Edits to a minibinder against a Burkholderiales aldolase-family protein

The site on this target, an HpcH/HpaI aldolase/citrate lyase domain-containing protein from Burkholderiales, posed a problem of mixed chemistry. Its nonpolar side chains lay among acidic and basic ones across strands, loops and helices, so a binder had to cover greasy patches in highly polar surroundings. Binding was never measured, and all structures and outcomes described here were computed.

Target sequence: MYFPNKVKAALNDGRKSYGAILSWPSPQTVEIVGRLGLDFIQIDGEHGAFSLREIEETCRAADLCGMTTLARVPDIRSSTIQQFIDRGVQGIVAPHISTVEQAEQVVRAAYFGPLGDRSFGSARGVDYAMDKGDRPAFYRRCNDNMVVCLMIEDREGLENLPGMVKVDAVDFFYIGMNDFSQGLGYPGQAKHPEVLKARAKAFDIVHAAGKRMREDFIEDVSSKEIVIEGTRCLWQHTIEQAR

Starting 68-residue minibinder: MEIDFDELTNGEKYVMLLIYAKKFRENLDDKEDIKEFYRDVYKVMEDPTTESSKELFFKIKERVEKVA

In the starting model, binder helix 1 lay across target Y18, L36, L38 and E219 to V221, and formed salt bridges with target E225 and E229. Binder helix 2 followed the target helix from E229 to E240. Each design was made from the running best and compared with it.

The first design combined E12Q and Y38Q, and the predicted effect was strongly negative. Binder E12, in helix 1, had rested on target Y18 near the like-charged D39. Binder Y38, in helix 2, had hydrogen-bonded to target E229 and touched R232 and C233. The edited binder could not be placed reliably, so the loss could not be traced to either edit.

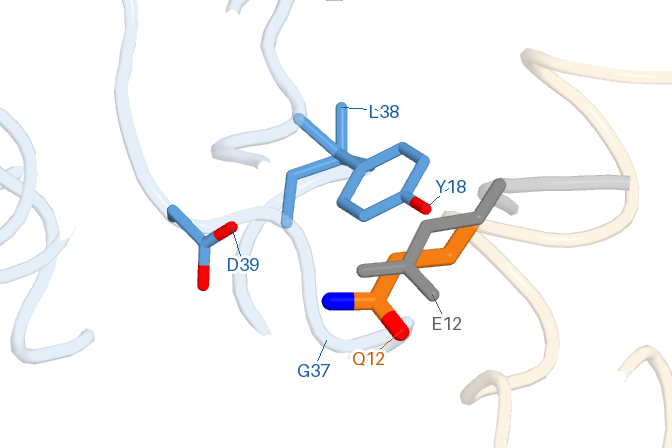
The E12Q edit near target Y18, G37, L38 and D39, with the old side chain in gray, the new one in orange and target residues in blue. Only one of the repeated predictions is pictured each time, with dashes for its possible hydrogen bonds; the description keeps to bonds found in a majority of the models.

E12A alone was predicted to stabilize the complex. Alanine kept the contact with target Y18 while removing a negative charge beside target D39, which probably relieved repulsion. Although binder T9 lost its hydrogen bond to the backbone of target L36, this design became the running best.

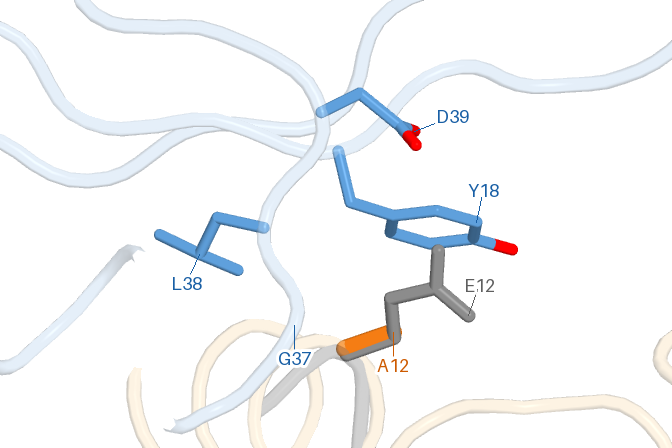
The E12A edit near target Y18, G37, L38 and D39.

Y38Q together with R39I was expected to help, and both helix 2 edits were carried forward. Glutamine stayed against target C233 and Q236 but gave up the tyrosine's contacts with E229 and R232. Isoleucine traded a salt bridge to target E240 for packing along Q236, H237 and E240. Nearby, binder Y42 lost its hydrogen bond to target H237 and reached L234. Closer nonpolar packing may have outweighed the lost polar bonds.

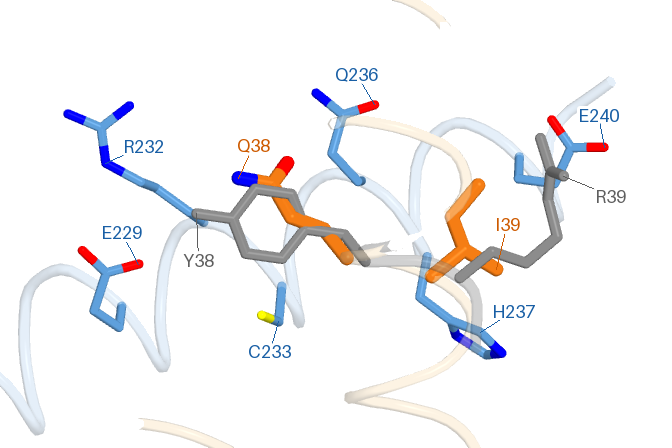
The Y38Q and R39I edits with target E229, R232, C233, Q236, H237 and E240.

The helix 1 pair I19V and K22R was predicted to diminish binding. The shorter valine only grazed target V221, on which isoleucine had rested. Arginine preserved the salt bridge to target E225 but lacked the lysine's packing against E225 and E229. Binder L18 gained a contact with target V221, apparently too little to compensate, and either edit could have been responsible.

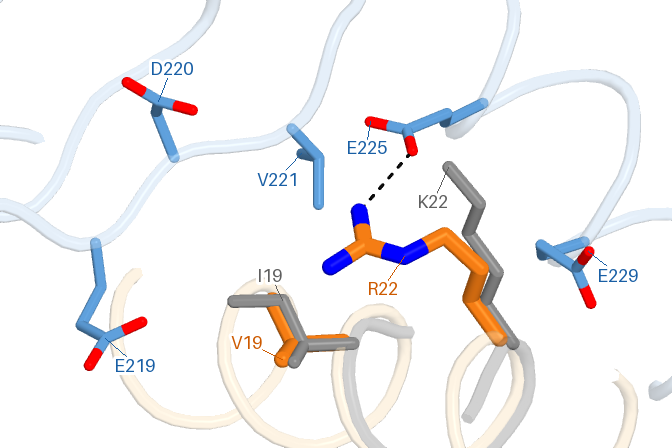
The I19V and K22R edits with target V221, E225 and E229.

For N10D, the predicted effect was neutral, and the edit was not kept. At the start of helix 1, both asparagine and aspartate merely brushed target L36.

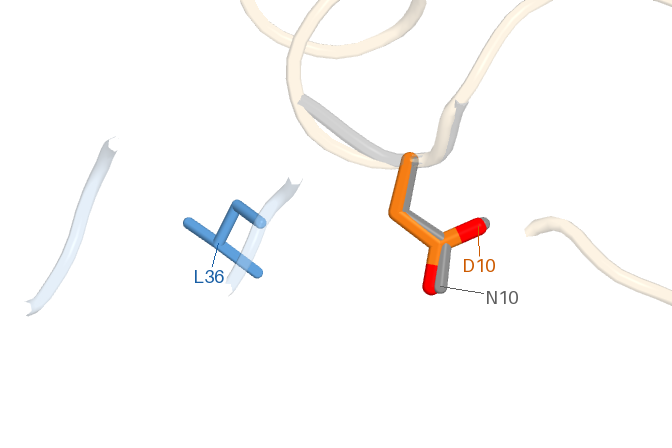
The N10D edit beside target L36.

V15K was predicted to destabilize the complex severely. Binder V15 had sat in helix 1 against target L38, E219, D220 and V221, and with lysine no dependable binding arrangement emerged. Despite the nearby acids, this spot probably could not bury a long, charged side chain.

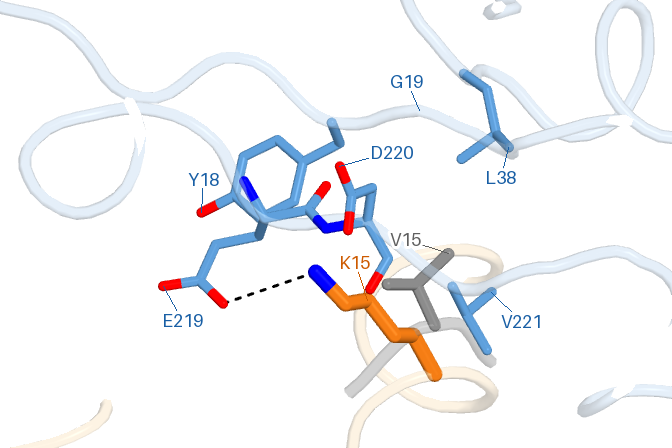
The V15K edit among target L38, E219, D220 and V221.

When N10D was paired with D33A, the predicted effect was positive, and both edits entered the running best. Binder residue 10 still scarcely reached target L36, and binder residue 33, in helix 2, had no consistent target contact before or after. Because N10D alone had been neutral, the gain pointed to D33A or to the combination, but the contacts did not explain it.

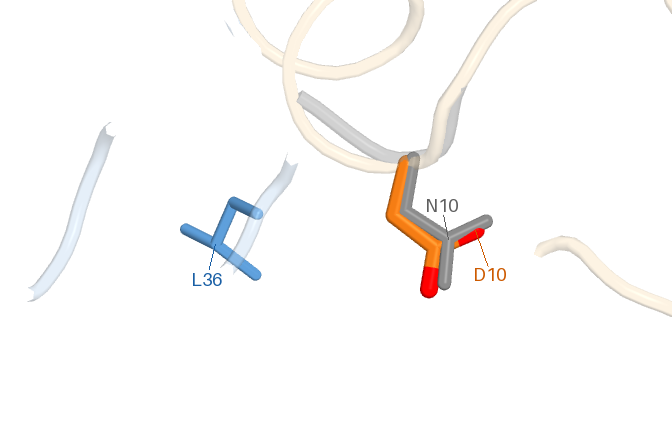
The N10D edit next to target L36.

A design carrying Y20M and Q38G was expected to hurt badly. Binder position 20, in helix 1, made no lasting target contact with either side chain. Glycine nearly abolished the glutamine's packing on target C233 and Q236, and binder K35 came near the like-charged target R243. Lost packing and glycine's tendency to loosen helices were plausible causes, although an effect of Y20M on the binder's fold could not be excluded.

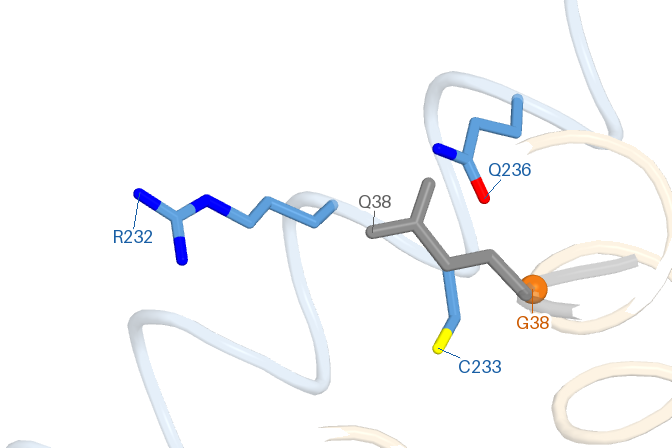
The Q38G edit with target R232, C233 and Q236.

M16L left predicted binding essentially unchanged and was not retained. Leucine met target Y18 and E219 as methionine had, suggesting that either nonpolar side chain could fill this helix 1 position.

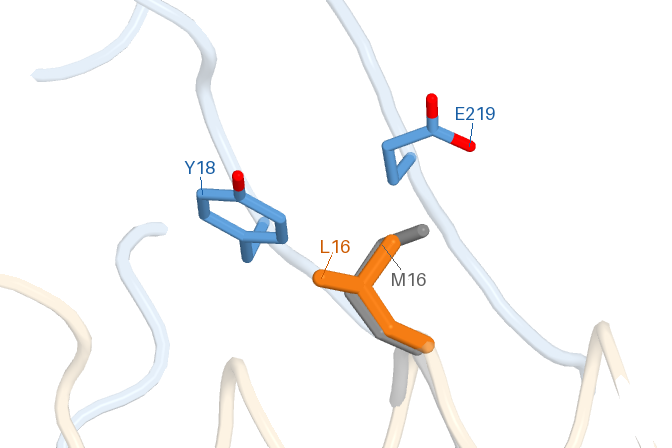
The M16L edit with target Y18 and E219.

A12Q was expected neither to help nor to hurt, so alanine stayed. Glutamine kept the contact with target Y18 and added a hydrogen bond to target D39, without evident benefit. The earlier gain at this position therefore seemed to come from removing the charge rather than from shrinking the side chain.

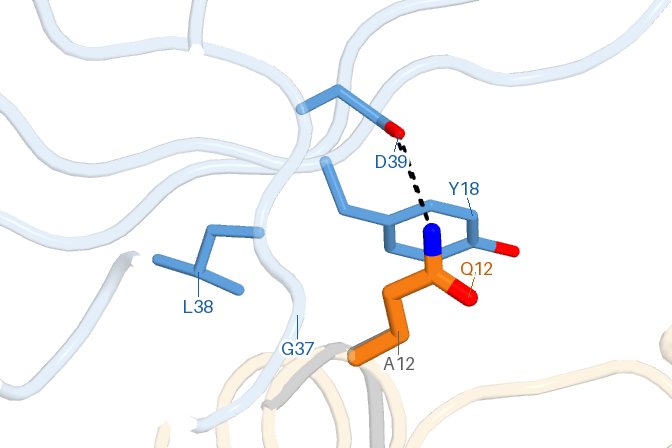
The A12Q edit near target Y18, G37, L38 and D39.

The predicted effect of E51Q was negligible, and the running best stood. Neither side chain at this helix 3 position engaged the target steadily.

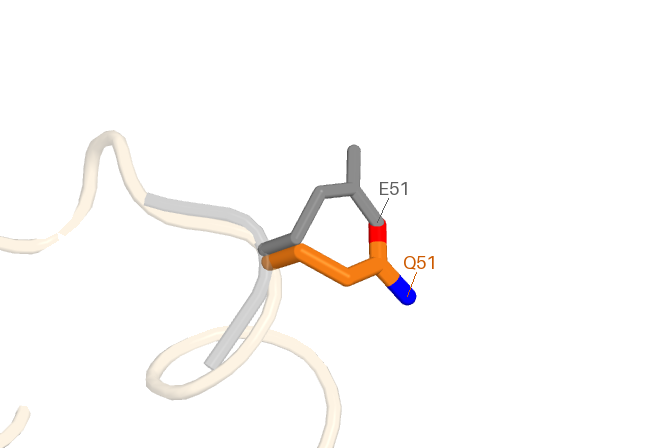
The E51Q edit, with no target residue close enough to be drawn.

L8I with L18I was predicted to leave the complex about as stable as before, and neither edit was kept. Binder residue 8, in a loop, remained on target Y18. In helix 1, binder residue 18 kept its contact with target E229 but exchanged I226 for V221 and E225, apparently an even trade.

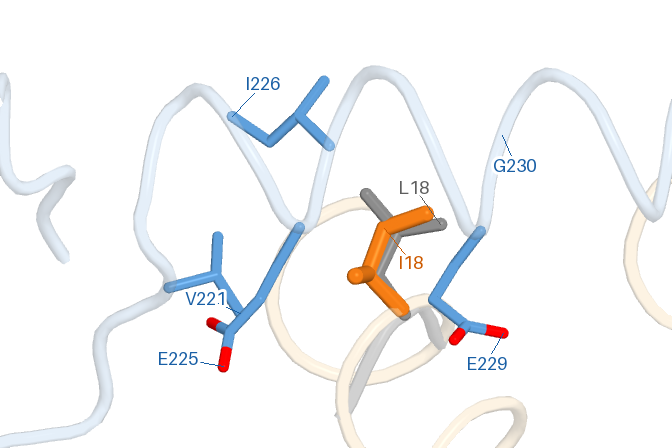
The L18I edit with target V221, E225, I226 and E229.

Combining G11F and R25E in helix 1 was predicted to diminish binding sharply, and the model found no trustworthy placement for the binder. Binder G11 had approached target L36 closely enough for a hydrogen bond between backbones, probably leaving no room for a phenyl ring. Binder R25 had lain against target R232 and formed a salt bridge with target E229, which glutamate would tend to repel. The two possible causes were not separated.

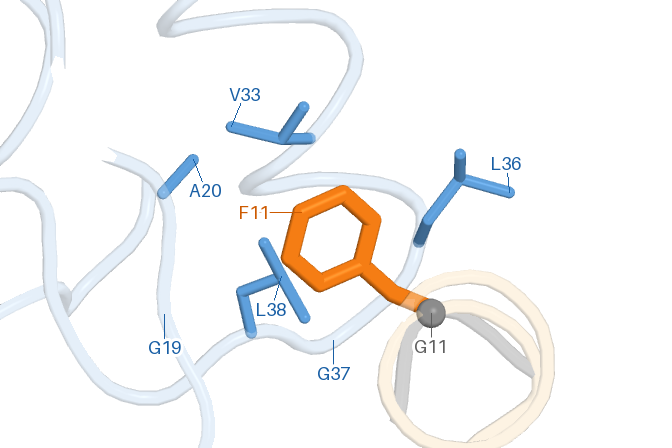
The G11F edit, laid onto the earlier design's pose, with target V33, L36, G37 and L38.

V41P had a large negative predicted effect. Valine had rested on target C233, whereas the proline design yielded no reliable complex. Proline lacks the backbone NH that helical hydrogen bonding requires, so it may have distorted helix 2.

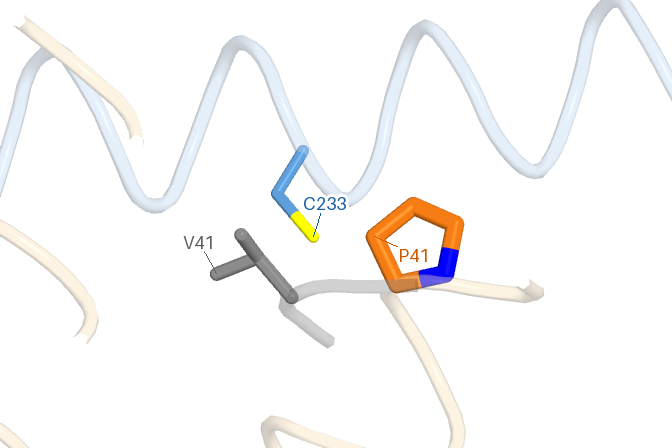
The V41P edit beside target C233.

Q38Y, a return to the starting residue, was expected to hurt. Tyrosine regained its hydrogen bond to target E229 and its contact with R232 while still touching C233 and Q236, but binder I39 lost its packing on target H237. The larger ring may have kept its neighbor from settling against the target helix. This single edit showed that glutamine was favored in this background, despite making fewer contacts.

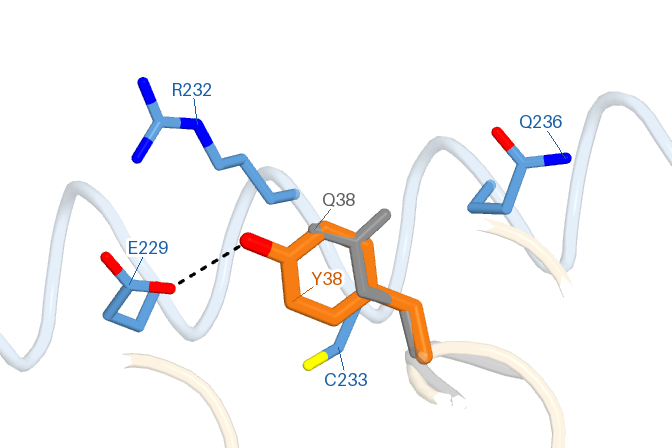
The Q38Y edit with target E229, R232, C233 and Q236.

I39F was predicted to destabilize the complex. Phenylalanine touched target Q236, H237 and E240 just as isoleucine had, so the contacts offered no explanation. A flat, bulky ring may simply have fitted this surface less well.

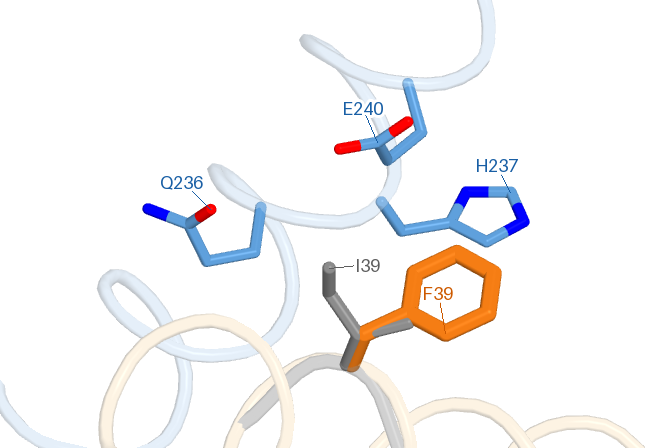
The I39F edit with target Q236, H237 and E240.

With I19M, predicted binding was about the same, and the edit was not adopted. Methionine only skimmed target E219 and V221, whereas isoleucine had packed against V221. Firm contact here thus appeared dispensable, which hinted, without proof, that K22R had contributed to the loss seen when it accompanied I19V.

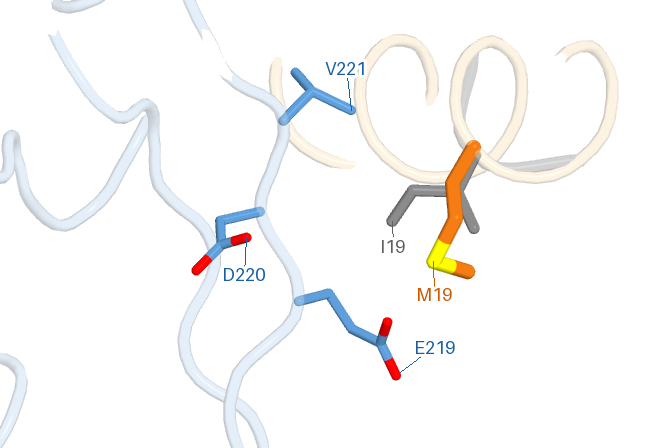
The I19M edit with target E219, D220 and V221.

The best design overall was the seventh, which carried N10D, E12A, D33A, Y38Q and R39I. Relative to the start, the predicted effect was strongly positive, and the interface was modelled with confidence.

Final sequence: MEIDFDELTDGAKYVMLLIYAKKFRENLDDKEAIKEFQIDVYKVMEDPTTESSKELFFKIKERVEKVA

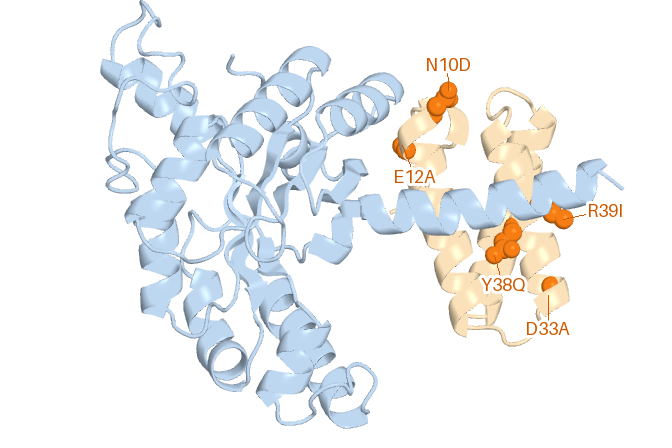
The whole final complex, with the target in pale blue, the binder in pale orange and the side chains that differ from the start as orange spheres.

Taken together, the predictions favored a binder whose first helix presented a compact, uncharged face. Binder G11 lay against the backbone of target L36, and V15 sat between target L38 and the E219 to V221 strand. Binder position 12 did best with a neutral residue, alanine or glutamine, beside target D39. Around them, binder positions 8, 16, 18 and 19 accepted similarly sized nonpolar replacements, while binder K22 and R25 supplied positive charges for target E225 and E229.

On the second helix, the predictions favored binder Q38 with I39, alongside V41 and Y42, covering the target helix from C233 to E240. Context appeared to matter, because glutamines at binder positions 12 and 38 fared very poorly in the starting sequence yet were tolerated together later. The features to avoid in the binder were an acid at 12, lysine at 15, aromatic rings at 38 or 39, and proline at 41. Bulk at 11, arginine at 22, an acid at 25 and glycine at 38 were also suspect, although each was tried only alongside another edit.